Editing a minibinder against a Vgr related protein

The target was a Vgr related protein from Synechococcales, possibly a single domain of it.

Target sequence: MEMIPYLSPASQEVLTIVSSRVRILENGPACNQYDIFGFFSAPRRELTICSSRILSFGQPERDFNETLLHESVHVAQACRSQFRSLWAFGIKRSAMPLSAAKAADLKKVLAFDSQLAQIDREAFYMENKPELVRFVVRKYCF

Starting binder sequence: MSEKEKAIEEFKESLKEILLKSKKGKLSKKEAEEAANDFVNYFQGEQMGSGLGGGSFLEALFIYYDLDEEDFEAIKKAYKEYKKKKKKLQ

Folding the sequences together gives this model.
Amino acid sequence: MEMIPYLSPASQEVLTIVSSRVRILENGPACNQYDIFGFFSAPRRELTICSSRILSFGQPERDFNETLLHESVHVAQACRSQFRSLWAFGIKRSAMPLSAAKAADLKKVLAFDSQLAQIDREAFYMENKPELVRFVVRKYCF
Amino acid sequence: MSEKEKAIEEFKESLKEILLKSKKGKLSKKEAEEAANDFVNYFQGEQMGSGLGGGSFLEALFIYYDLDEEDFEAIKKAYKEYKKKKKKLQ
């Protein structure tokens, strides 16, 4: 996997744990179609990292770690429903401060659905906190 | 077909109509069908992605299908109607 040399030891541990529950893909149709760094499908149990796009347009050490951790939060959310869909953990919004840029991105989602916004807020909040990601994955997937 | 399945299909058909009418998107029938499926899967909480620089998958869908604010408001209205029907079926 092209991502592994860029992952911190903590992120590599998360990858190992998550790979026992879902397929881990590098690149693929979603990466070719959308301007994304990562993708998760609960029904397909597939976590995709758009490695070529990260290497071409991103900062690999930051973006491989943040993308893997972000999508791994969604794995934990999916484990709550046995992979039917993403179920938010329900962490209070005030306990999950985000940067202004990420909060602005979620504003459009919030206009549609507060639960979808909550699902993605949890992933954005935890994507730079590998210890929390490991905790929620262990708690809900095992 | 159950009432829940009918509500989803009605929502999907509303999405197809909006997407076909998008002045900026200029989607074919096939592209509108694919986009409607993508939106339904997203709104059901079944799939998500992370955009460049940490954007939401909703934004990625709007960028990919070249949808604008007029499309956003129409889709939001259709989703609101779907949520009302879904709530009555519980």

All structures and binding effects described here came from computation, and none was measured.

1. The first variant changed the starting binder from E to Q at position 46 and I to L at position 75. E46, in a loop, had a backbone hydrogen bond with target A42 and rested on P43, while helical I75 touched target F112. The pair was predicted to bind far worse. No reliable binding pose emerged, so the cost of these conservative edits went unexplained, and the starting design remained the incumbent.

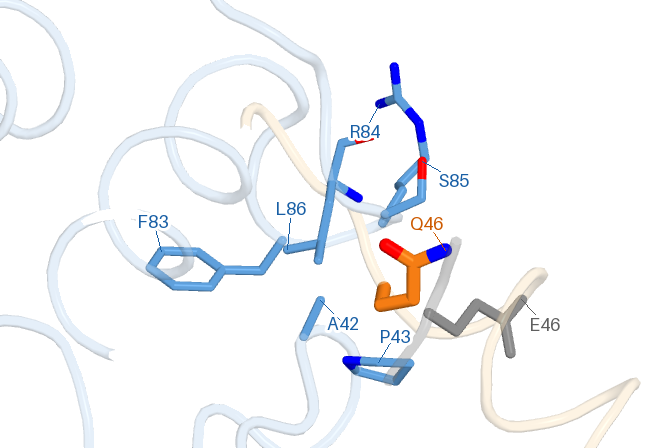
E to Q at position 46, laid onto the incumbent's pose, with the old side chain gray, the new one orange and target residues including A42 and P43 blue. Only one of the repeated predictions is pictured each time, with dashes for its possible hydrogen bonds; the text goes by what most predictions agree on, which may be fewer bonds.

2. Next came F to Y at position 43 and M to F at position 48. Helical F43 had touched target F112 and L116. M48, on the binder's strand, had paired its backbone with target F40 and nestled among H74, L86, L116 and I119. These edits were expected to hurt greatly. The binder could not be placed with confidence; perhaps an added hydroxyl or a rigid ring fitted this largely nonpolar patch poorly.

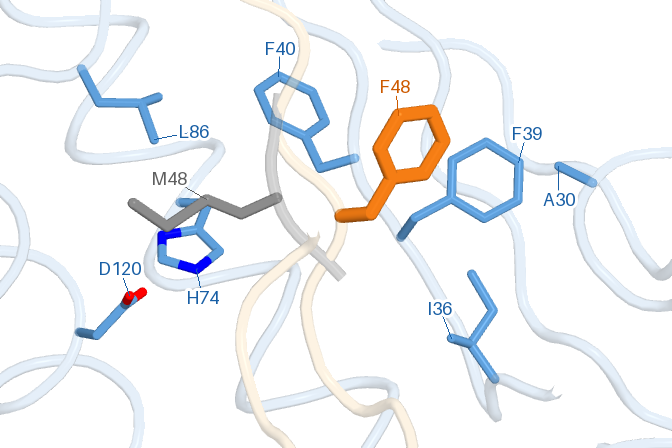
M to F at position 48, with target F40, H74 and L86.

3. This variant combined G to Y at position 49 with L to M at position 52. Strand residue G49 had only grazed target G38, F39 and E71, and loop residue L52 had leaned on target D35, F37 and R53. The modelled interface deteriorated. Y49 met target I36 and F39, and M52 gained a backbone hydrogen bond with target D35, but binder Q47 and F57 lost their packing against F39. The tyrosine may have displaced useful neighbours.

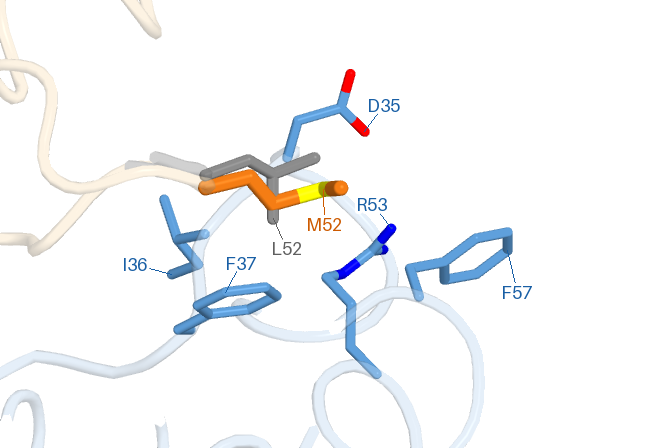
L to M at position 52, with target D35, I36, F37, R53 and F57.

4. The edits were Y to R at position 42 and L to Q at position 61, both in helices. Y42 had lain against target L116, and L61 against target Y34. The variant was predicted to bind more weakly. R42 formed a salt bridge with target D120 and Q61 still touched Y34, but hydrogen bonds from binder G45 to target L86 and binder S50 to target E71 disappeared. The new charge pair apparently did not repay those losses.

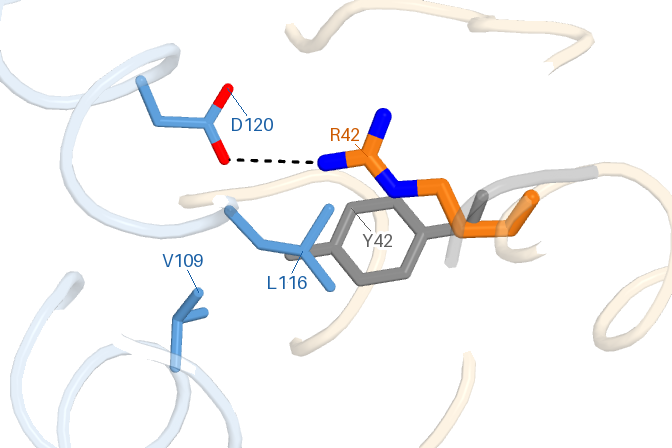
Y to R at position 42, with target V109, L116 and D120.

5. E to S at position 46 accompanied F to K at position 57. E46 had held target A42 and P43, while helical F57 had sat against target Y34 and F39. Predicted binding was much worse. S46 kept P43 but lost the A42 bond, K57 kept only Y34, and backbone bonds to target L86 and F37 also vanished. Lysine was plausibly a poor substitute for a ring between aromatic partners, although neither edit was tested alone.

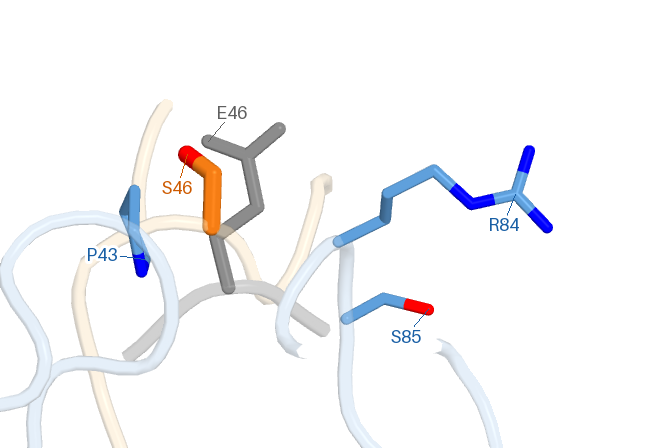
E to S at position 46, with target P43, R84 and S85.

6. Two helical sites changed, A to L at position 60 and F to Y at position 72. A60 had skimmed target Y34, D35 and I36, and F72 had contacted target K108 and F112. The combination was expected to hurt. L60 still made little contact, Y72 retained only F112, and binder L52 lost its packing with target D35 and R53. The extra bulk seemed to disturb existing contacts without supplying new ones.

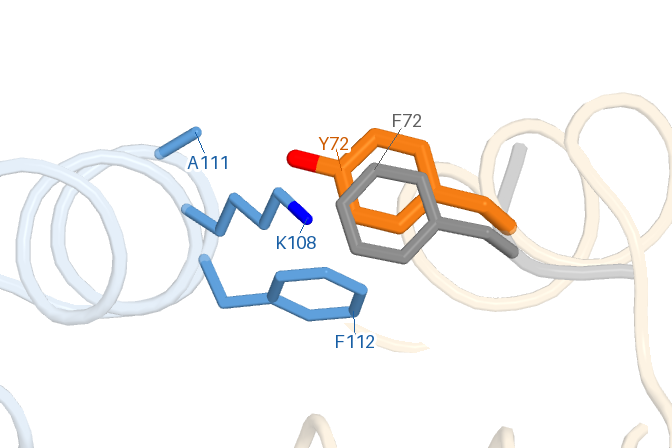
F to Y at position 72, with target K108, A111 and F112.

7. F to K at position 57 returned, now with K to F at position 76. F57 had spanned target Y34 and F39, and helical K76 had touched target A111 and F112. The result was predicted to be strongly deleterious. K57 again lacked F39, F76 touched only F112, and binder S50 lost a hydrogen bond to target E71. Two poor variants sharing K57 suggested that the aromatic ring mattered.

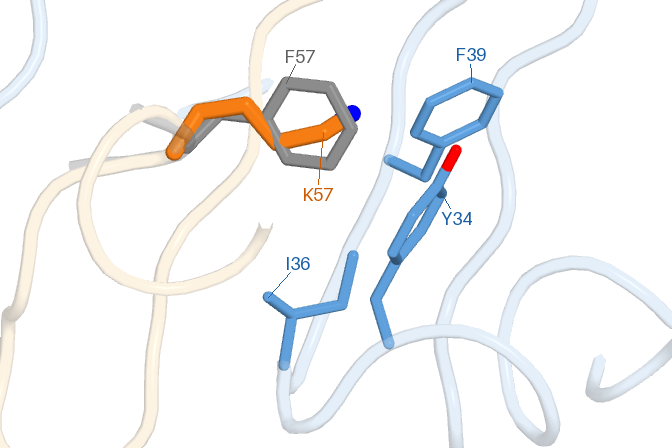
F to K at position 57, with target Y34, I36 and F39.

8. This variant carried L to N at position 52 and L to Q at position 61. L52 had contacted target D35, F37 and R53, and L61 had contacted target Y34. The edits were predicted to be roughly neutral and were not kept. N52 gave up R53 but bonded to the D35 backbone, while Q61 stayed against Y34. Both sites apparently tolerated polar residues, which cast suspicion on R42 in variant 4.

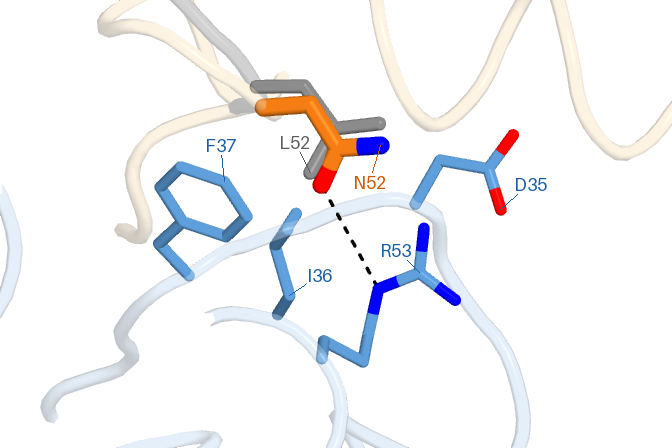
L to N at position 52, with target D35, I36, F37 and R53.

9. Y to V at position 42 was paired with G to S at position 49. Y42 had rested on target L116, whereas G49 had scarcely reached the target. Modelled binding weakened. V42 made no lasting contact. S49 hydrogen-bonded to target G38 and E71 and touched T67 and H70, but the binder's preceding loop lost its backbone bonds to target L86 and A42. A shifted strand, the missing tyrosine or both could have been responsible.

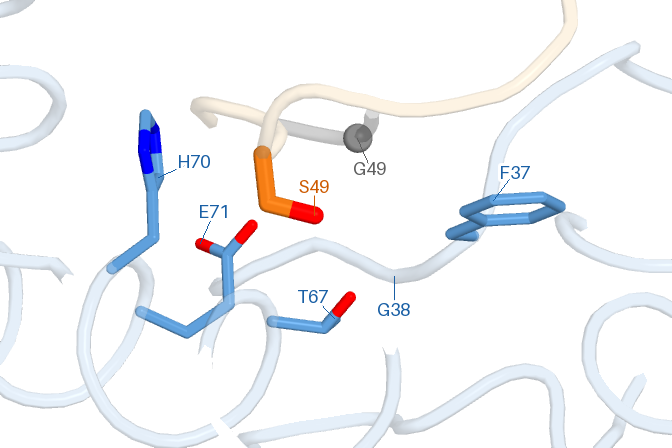
G to S at position 49, with the old binder laid onto the new pose, and target G38, T67, H70 and E71.

10. The next edits were Y to R at position 42 and E to I at position 46. Y42 had touched target L116, and E46 had engaged target A42 and P43. The variant was predicted to bind far more weakly. Its pose was too uncertain to interpret, though every replacement of Y42 had now accompanied a predicted decline.

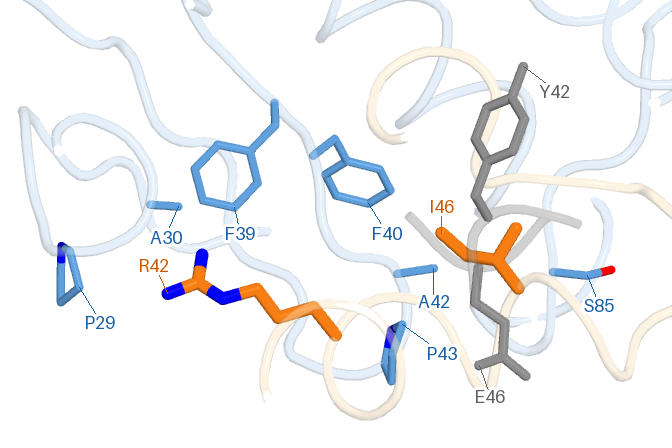
E to I at position 46 and Y to R at position 42, with target F39, F40, A42 and P43.

11. G to I at position 54 came with Y to N at position 79. Loop residue G54 had brushed target D105 and F124. Helical Y79 had lain against target F112 and D113, hydrogen-bonding to the latter. The pair was expected to hurt severely, and no dependable pose was found. Asparagine may have been too short to replace the tyrosine, or the loop may have needed glycine's flexibility.

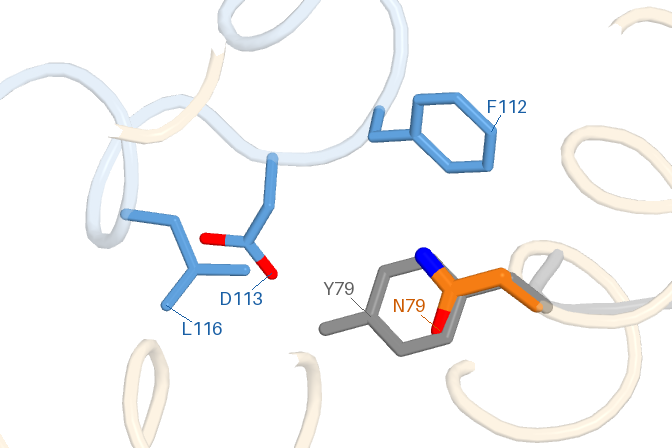
Y to N at position 79, laid onto the incumbent's pose, with target F112, D113 and L116.

12. This variant introduced S to Y at position 50 and G to D at position 54. Strand residue S50 had paired with the backbone of target F37 and G38, touched H70 and hydrogen-bonded to E71. G54 had made only glancing contact. Binding was predicted to be far worse. Without a trustworthy pose, crowding by the broad ring and loss of the loop glycine both remained guesses.

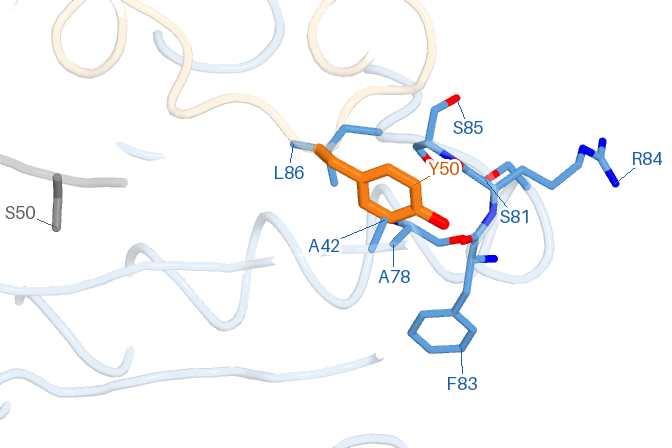
S to Y at position 50, laid onto the incumbent's pose, with target A42, A78, F83 and L86.

13. The edits were Y to F at position 64 and I to L at position 75. Helical Y64 had rested on target Q33 and Y34, and I75 on target F112. The modelled interface deteriorated sharply. The binder adopted a different pose, with F64 against target I91, F135, V136, K139 and Y140, and L75 lacking a stable partner. Together with variant 1, this hinted that isoleucine's particular shape mattered at position 75.

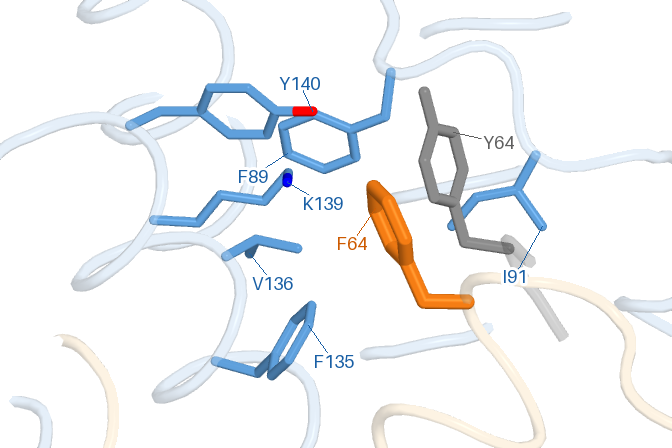
Y to F at position 64, with the old binder laid onto the new pose, and target I91, F135, V136, K139 and Y140.

14. L to W at position 58 joined Y to L at position 64 in the same helix. L58 had fitted against target K108, V109 and F112, and Y64 against target Q33 and Y34. The combination was predicted to be highly deleterious. No convincing placement emerged to explain why, although tryptophan might have been too large for the leucine's space.

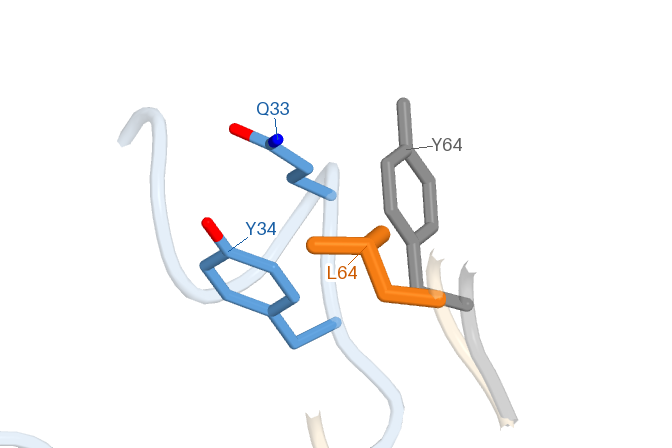
Y to L at position 64, laid onto the incumbent's pose, with target Q33 and Y34.

15. Next were L to G at position 52 and Y to K at position 64. L52 had covered target D35, F37 and R53, and Y64 had met target Q33 and Y34. Predicted binding was about unchanged, so the starting design remained the incumbent. G52 made only faint contact, while K64 kept both partners and hydrogen-bonded to the Q33 backbone. Either the old side chains were dispensable or gains had offset losses.

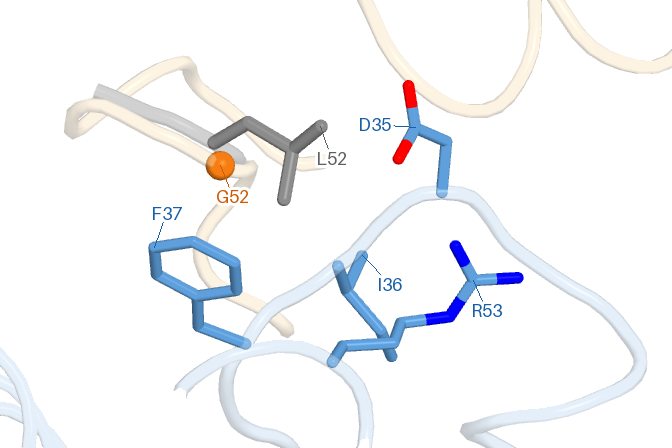
L to G at position 52, with target D35, I36, F37 and R53.

16. S to K at position 50 was combined with L to P at position 52. S50 had bonded to target F37, G38 and E71 beside H70, and L52 had touched target D35, F37 and R53. This variant was predicted to bind more tightly and became the incumbent. K50 preserved the backbone pairing, exchanged the E71 bonds for salt bridges with target E66 and E127, and lay along H70 and F124. P52 retained D35 and F37. Lysine's long, flexible chain probably reached acidic groups that serine could not, and proline may have stiffened the loop, but their contributions were not separated.

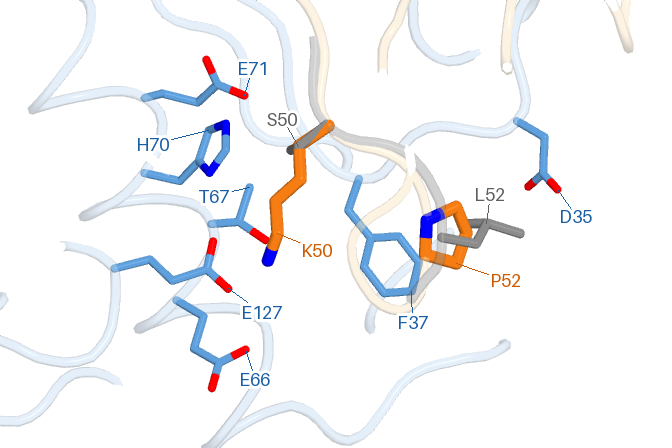
S to K at position 50 and L to P at position 52, with target D35, F37, E66, H70 and E127.

17. On that incumbent, the edits were E to K at position 46 and I to K at position 63. E46 had bonded to the backbone of target A42 and touched P43, while helical I63 had no consistent partner. The modelled interface improved, and both edits were kept. K46 preserved the old contacts, and K63 reached target D35 to form a salt bridge. That charge pair offered a plausible explanation, though K46 may also have contributed in ways the contacts did not show.

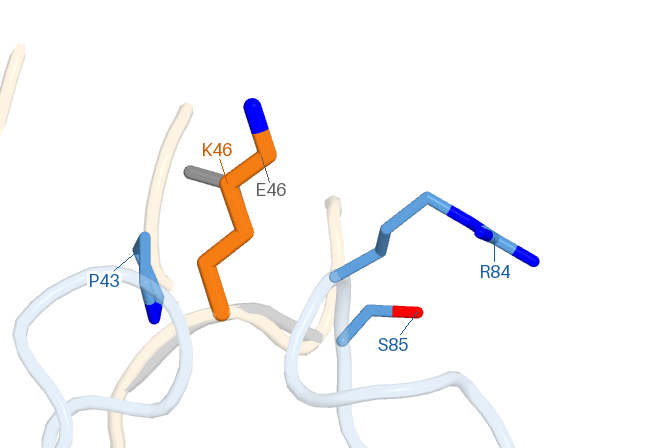
E to K at position 46, with target P43, R84 and S85.

Variant 17 was the best design overall, carrying K46, K50, P52 and K63. It was predicted to bind far better than the starting design, with a confidently modelled interface.

Final binder sequence: MSEKEKAIEEFKESLKEILLKSKKGKLSKKEAEEAANDFVNYFQGKQMGKGPGGGSFLEALFKYYDLDEEDFEAIKKAYKEYKKKKKKLQ

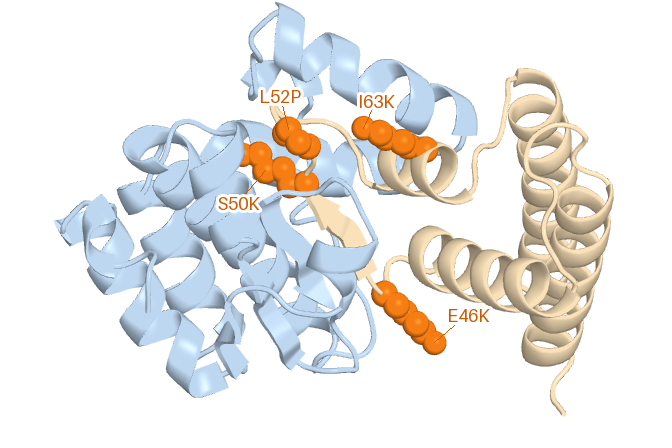
The whole final complex, with the target pale blue, the binder pale orange and the side chains that differ from the start as orange spheres.

The predictions favored a binder whose strand and adjoining loop paired with the target backbone: position 45 with target L86, 46 with A42, 48 with F40, and 50 with F37 and G38. Around this, they favored nonpolar and aromatic side chains. Binder M48 sat among target H74, L86, L116 and I119, binder Y42 and F43 covered L116, and binder F57 met target Y34 and F39. Binder F43, L58, F72, I75 and Y79 gathered around target F112. The predicted gains came with lysines at 50 and 63 facing target acids, alongside proline at 52 and lysine at 46. Positions 52 and 61 appeared tolerant.

Because edits always came in pairs, the cautions were tentative. The predictions favored keeping binder Y42, G49, G54, F57 and I75, since every variant replacing one fared worse. They also argued against large rings at 48, 50 and 58, added hydroxyls at 43 and 72, and new side-chain contacts gained at the expense of backbone pairing.